Tuning an antibody Fv against a DUF3868 protein

A leucine on one of the target's strands sits where two antibody loops, CDR-H1 and CDR-H2, meet. The target is a DUF3868 domain-containing protein from Bacteroidota, possibly just one domain of it. All structures and outcomes here are computed predictions, unverified by experiment.

Target: MRFNLFLWLLVFITYFGKGQNLNMVIEVNDRLVESDIVGAYLNFETTDGTKSRNLIGYYPGELMLDHEDWKEINSELTKKITLSFNYYDHSKRNDTSLNIEVETQKEYFDMRYLILRVYDLREKAFKKRYGCLTENDFVTEFSCPDCGVLIQCK

Starting Fv: VH: EVQLVESGGGVVQPGRSLRLSCAASGFTFKRSLMHWVRQAPGKGPEWVAVIDNFSNYKHSADSVKGRFTISRDNSFNTLYLQMNSLGPEDTAVYYCARSEDEPDSSGDWYRKAFWGQGTLVTVSS VL: QSVLTQPPSVSGAPGQRVTISCTGSSSNIGRGNIVHWYQQLPGRAPKLLIFDNNKRPSGVPDRFSGSKSGTSASLAITGLQTEDEAYYYCQSIYFPGFVSVFGGGTKVTVL

This is the structural model for those sequences.
């Protein structure tokens, strides 16, 4: 072990231990989304106002990120990170898509697990529940210890 | 320089299968959505299929749904089209195409299509 | 046949203006789909001429211009030249799903 070997193992684990993907689940109307996410981007704004976007991937339970994505997420120059994607139900006709944009926080990328919940307000039940909150066709919430929660309409 | 090189075209009998390949270079393949587009002789182009960068989203035109399967291998920068149950109506030049929706540093989103040179598929008895 | 309707042909004398319509519907151009235009010379692959409704790639002369309004799009060629004789196609792209449809094509004839 002993003390020095254990210390070296901890250093290697912390240095190489960050996974390449973020553990994240996307739900739409309380249902797990499998293959209906397309055009997923991380959108970055730096402190000098420069904007960029990275096409990323989503697989159920994982936001697919590589080294270059993590470099931008962790940069001291990065001021704002927005997750954007389209929910496109290819089992239905063309007008069922949702274009989602949700602001994130750098702290979210350090969490072990995130849930992004999307509520499609084109469905009456969710329109009744959340429709007072926005004129948009959807509302979103992250589930995490410090994340806000949506207030239901009366 | 961006290059898309299609291969695997040829003459096949109705009912048979064919697999097209598209070798990509000169751009970050795993950051691009990829398409197949076809053009029958004397006609305009027809979009065939799209696949996202990690093969989680796939969609195809109704004319080929259930018969054609788009796929990709990001390790070899290659796009594929598996074509089953071919008929005369599938005779066309098949183009591999890249969505150019990559972000740039100026904040402008660049939405160009880049097409390969195509490979001819002829379905004939 | 084609989801987007284009006139089969248009013609003009050298130096004149021609326009090519691309008529769609509320299910494509009318819901905010972007439009690309392609020029195709005989025996060649289609070449991108106008992208994102009205933008020109580097190397495309400014005599080519595009516009989109309502459920339709239009390509204009001013100062028509003999080398402009080709087929022209519109494409409508629904970016949320990255799906697209094309017009049937328009032959431009230079008289």

Antibody residues carry the prefix HC (heavy chain) or LC (light chain) and are numbered sequentially along each chain; unprefixed residues belong to the target. The leucine is Leu55, and the site also includes acidic Asp66 and Asp69, a loop around Val38, and aromatic Tyr88. Each mutant is built on the current lead, initially the starting Fv, and compared with it.

1. HC F54Y has a positive predicted effect. This CDR-H2 ring lies against Ile56, Gly57 and Met64 both before and after the swap, so a flat aromatic side chain seems to suit the patch. The contacts do not reveal what the hydroxyl adds. This mutant becomes the current lead.

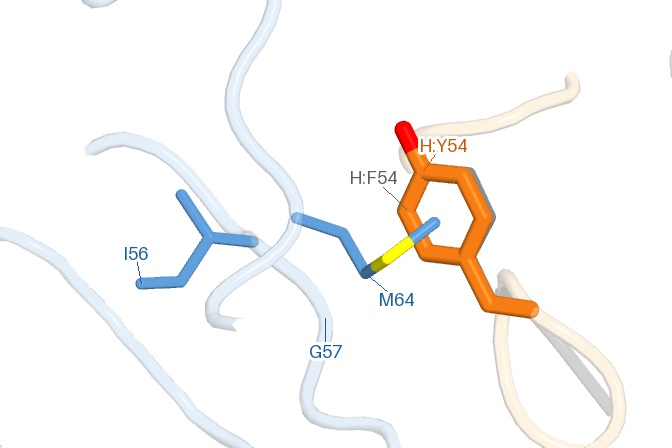
HC F54Y beside Ile56, Gly57 and Met64, with the old side chain gray, the new one orange and target residues blue. Throughout, dashed lines are the polar contacts of just the one model drawn; some don't hold up in repeat predictions, and the text doesn't count them.

2. HC R111Y scores about level with the lead. Neither side chain keeps a steady hold on the target from this CDR-H3 position. Elsewhere, HC His59 gains a hydrogen bond to His90, and HC Asp101 packs against Tyr41 and forms a salt bridge with Arg53. Extra contacts need not mean a better design, and the swap is dropped.

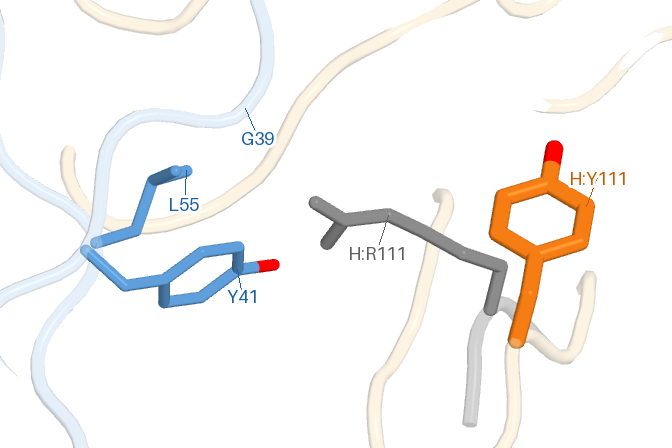
HC R111Y with Gly39, Tyr41 and Leu55.

3. HC Y54T, Y57I and W109D together are strongly disfavored by the calculation, which finds no reliable placement for the antibody. In the lead, HC Tyr54 covers the Gly57 patch, HC Tyr57 rests on Val38 and Tyr88, and HC Trp109 lies along Ser52 and Arg53. Smaller side chains probably cannot replace so much aromatic surface, though no single swap can be blamed.

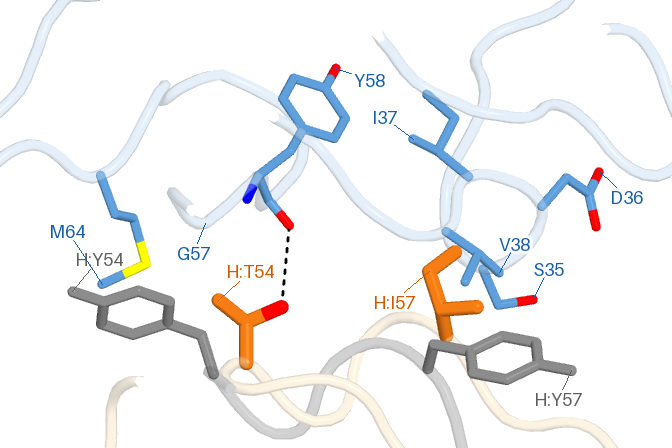
HC Y57I and Y54T with target residues including Val38, Gly57 and Met64.

4. HC N56T, D101Y and R111I score far below the lead, and the binding mode becomes uncertain. HC Asp101 only grazes Tyr41 and HC Arg111 has no stable partner, but HC Asn56 hydrogen-bonds to the backbone of Glu34 and Tyr58 and leans on Tyr59. Losing its amide is a plausible cause, although this mutant does not isolate it.

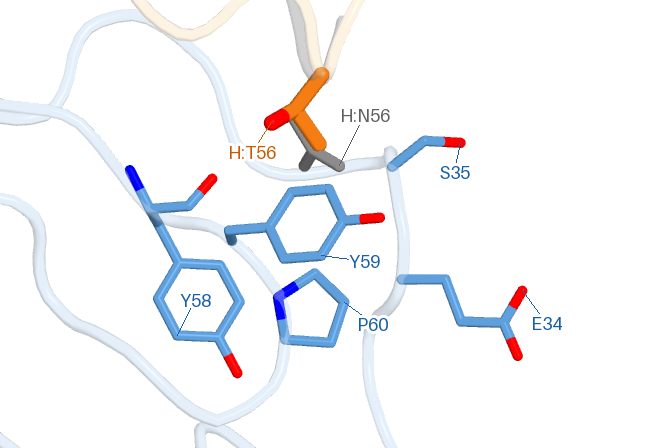
HC N56T, laid onto the lead's pose, with Glu34, Tyr58 and Tyr59.

5. HC Y57Q is predicted to destabilize the complex. The glutamine gives up the ring's packing on Val38 and Tyr88, instead touching Ile37 and hydrogen-bonding to the backbone of Glu34, Ile37 and Tyr58. The antibody shifts: HC Asn53 trades its backbone bond from Ile56 to Leu55, and HC Asp101 pairs with Arg53, while HC Lys30 loses Asp66 and HC Asn56 loses Glu34. The new polar contacts apparently cannot make up for the ring and the arrangement it supports.

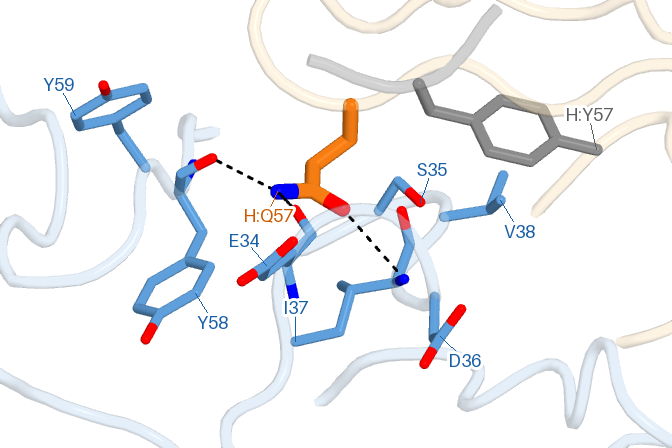
HC Y57Q with target residues including Glu34, Ile37, Val38 and Tyr58.

6. HC Y54R has a large negative predicted effect, leaving no trustworthy model of the complex. The tyrosine's partners, Ile56, Gly57 and Met64, offer a largely nonpolar surface. Arginine is also big, but it is flexible and its charge is costly to bury, which probably makes it a poor substitute.

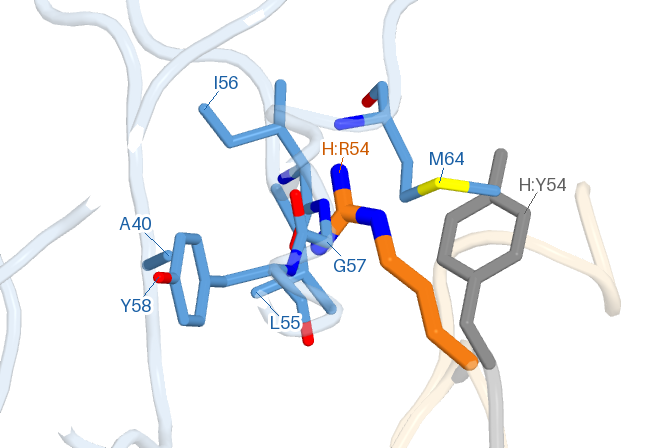
HC Y54R, laid onto the lead's pose, with target residues including Ile56, Gly57 and Met64.

7. HC R31Q with LC R31L and F98N is far inferior by the score, and no dependable pose emerges. In the lead, HC Arg31 forms salt bridges with Asp66 and Asp69 and hydrogen-bonds to the Leu55 backbone; neutral glutamine cannot pair those charges. LC Phe98 covers Val38 and Gly39, while LC Arg31 has no lasting contact. Either interface loss could matter.

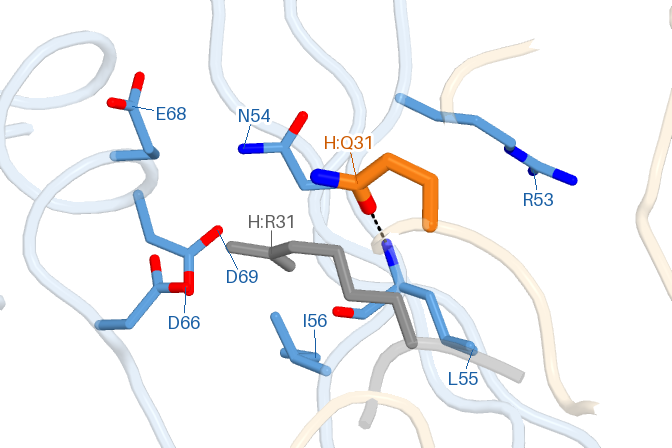
HC R31Q with target residues including Leu55, Asp66 and Asp69.

8. For HC Y54F and Y110V with LC F95W, the predicted effect is strongly negative and the docking is unresolved. The first swap restores a phenylalanine that packed on Ile56, Gly57 and Met64 in the starting Fv, so it seems unlikely to explain everything. HC Tyr110 has no steady target contact and LC Phe95 just brushes Asn86. They might support the loop shapes, but the contacts leave this result unexplained.

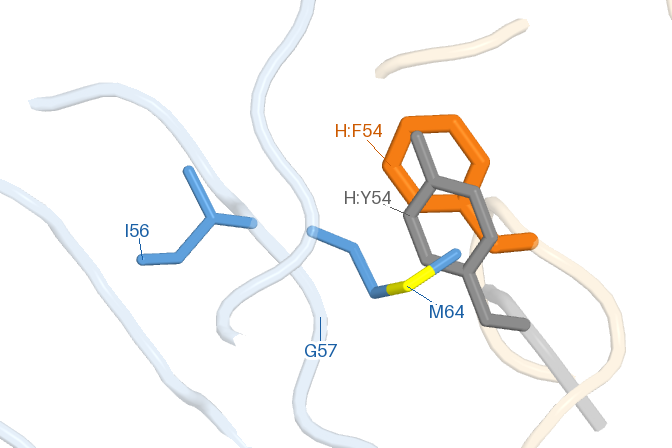
HC Y54F with Ile56, Gly57 and Met64.

9. HC R31S scores far below the lead, with the antibody no longer placed convincingly. Serine has neither the charge to pair with Asp66 and Asp69 nor the reach of arginine, which also bonds to the Leu55 backbone. Because this swap comes alone, it is direct evidence that the modelled complex depends on HC Arg31.

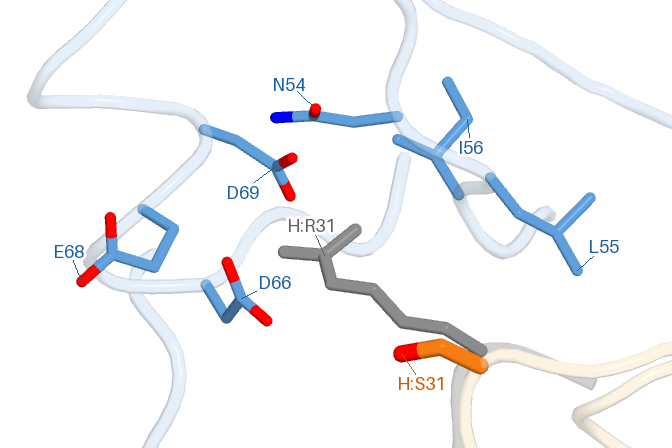
HC R31S with target residues including Leu55, Asp66 and Asp69.

10. HC D108N with LC G97S and F98G is disfavored by the calculation. HC position 108 stays clear of the target. LC Ser97 packs on Val38, which the glycine only skimmed, but LC Gly98 has no side chain to cover Val38 and Gly39. HC Leu33 also leaves Leu55, while HC Asp101 gains a salt bridge with Arg53. The lost nonpolar packing may outweigh the gains.

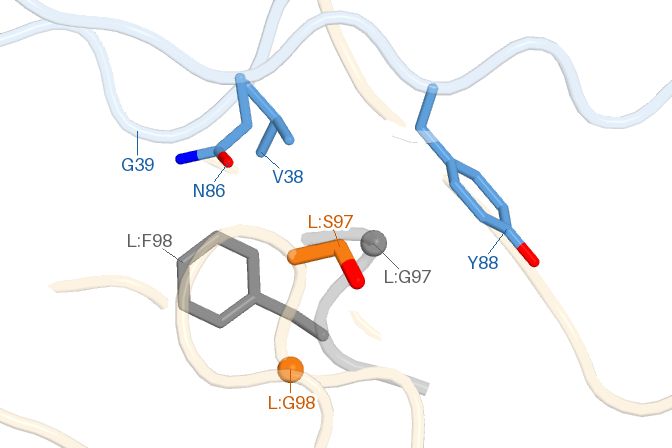
LC G97S and F98G with Val38, Gly39, Asn86 and Tyr88.

11. HC Y57S, W109Q and R111K are predicted to destabilize the complex. HC Ser57 still touches Val38 and bonds to the Ile37 backbone but loses Tyr88. HC Gln109 abandons Ser52 and Arg53, and HC Lys111 finds no steady partner. As the antibody shifts, HC Leu33, HC Val50 and HC His59 pick up Gly39, Val38 and Tyr88, respectively. Meanwhile, the backbone bonds from HC Asn53 to Ile56 and HC Asn56 to Glu34 break, and LC Tyr94 leaves Tyr88. The resemblance to mutant 5 suggests that HC Tyr57 helps position CDR-H2.

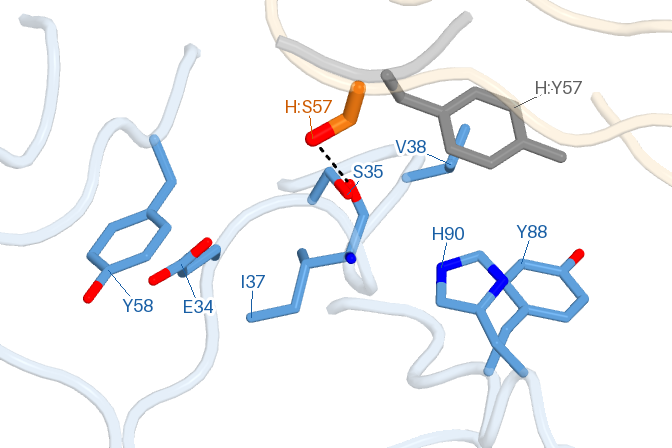
HC Y57S with target residues including Ile37, Val38 and Tyr88.

12. HC D52W is far inferior by the score and yields no credible pose. The small aspartate makes only glancing contact with Ile37 and Val38. Such light contact need not mean spare room: tryptophan may crowd the target loop or distort CDR-H2.

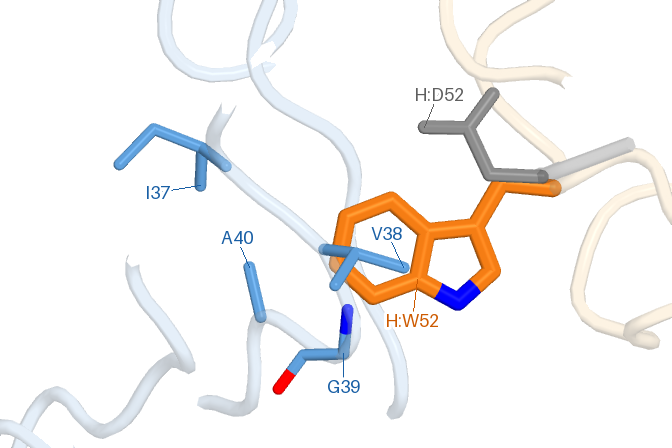
HC D52W, laid onto the lead's pose, with Ile37, Val38, Gly39 and Ala40.

13. HC L33I with LC R31D and G32D is favored by the calculation. The isoleucine keeps the leucine's nonpolar contact with Leu55, and HC Tyr57 gains packing on Ile37. Neither LC position holds steadily to the target, before or after. A subtly better fit or the altered charge could contribute, but their effects cannot be separated. All three swaps pass into the current lead.

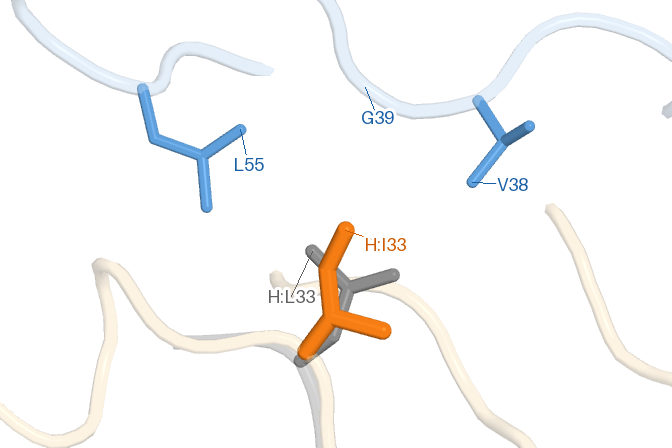
HC L33I with Val38, Gly39 and Leu55.

14. HC R31L with LC P96I and F98L has a large negative predicted effect, and the pose cannot be assigned with confidence. Leucine cannot reproduce the salt bridges from HC Arg31 to Asp66 and Asp69. The LC swaps replace a rigid proline lying against Asn86 and Ser97, and the ring over Val38 and Gly39. Given mutant 9, losing the arginine may be enough.

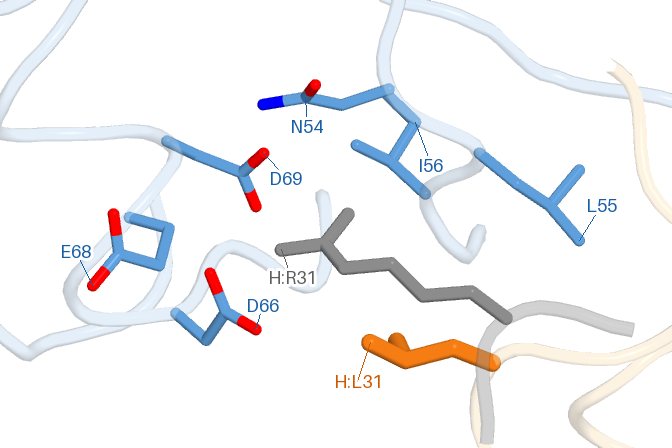
HC R31L with target residues including Leu55, Asp66 and Asp69.

The best design is mutant 13, carrying HC L33I and F54Y with LC R31D and G32D. It scores far above the starting Fv, although its predicted interface is only moderately certain.

Final Fv: VH: EVQLVESGGGVVQPGRSLRLSCAASGFTFKRSIMHWVRQAPGKGPEWVAVIDNYSNYKHSADSVKGRFTISRDNSFNTLYLQMNSLGPEDTAVYYCARSEDEPDSSGDWYRKAFWGQGTLVTVSS VL: QSVLTQPPSVSGAPGQRVTISCTGSSSNIGDDNIVHWYQQLPGRAPKLLIFDNNKRPSGVPDRFSGSKSGTSASLAITGLQTEDEAYYYCQSIYFPGFVSVFGGGTKVTVL

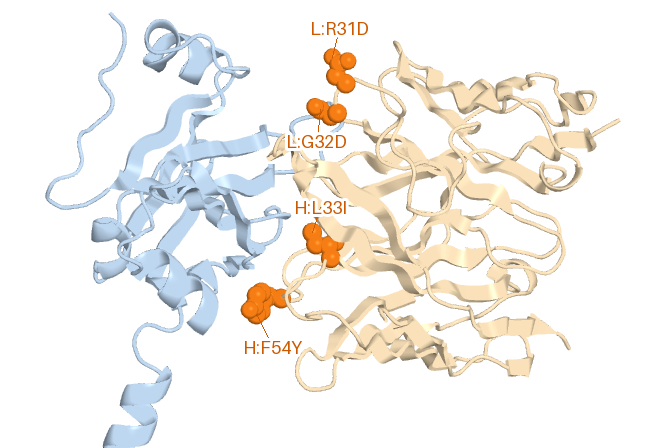
The final complex, with the target pale blue, the antibody pale orange and side chains that differ from the start as orange spheres.

Against this target, the predictions favor positive charge facing the acidic patch: HC Arg31 for Asp66 and Asp69, supported by HC Lys30. They favor aromatic rings on the nonpolar surfaces, with HC Tyr54 over Gly57 and Met64, HC Tyr57 across Ile37, Val38 and Tyr88, and, on less direct evidence, LC Phe98 over Val38 and Gly39. The best model also places aliphatic HC Ile33 on Leu55, uses the amides of HC Asn53 and HC Asn56 to bond to target backbone, and sets LC Tyr94 and LC Pro96 against the Asn86, Tyr88 and Ser97 region. The calculations argue against removing HC Arg31, putting arginine at HC 54, trading the HC 57 ring for a polar side chain, or forcing tryptophan into HC 52.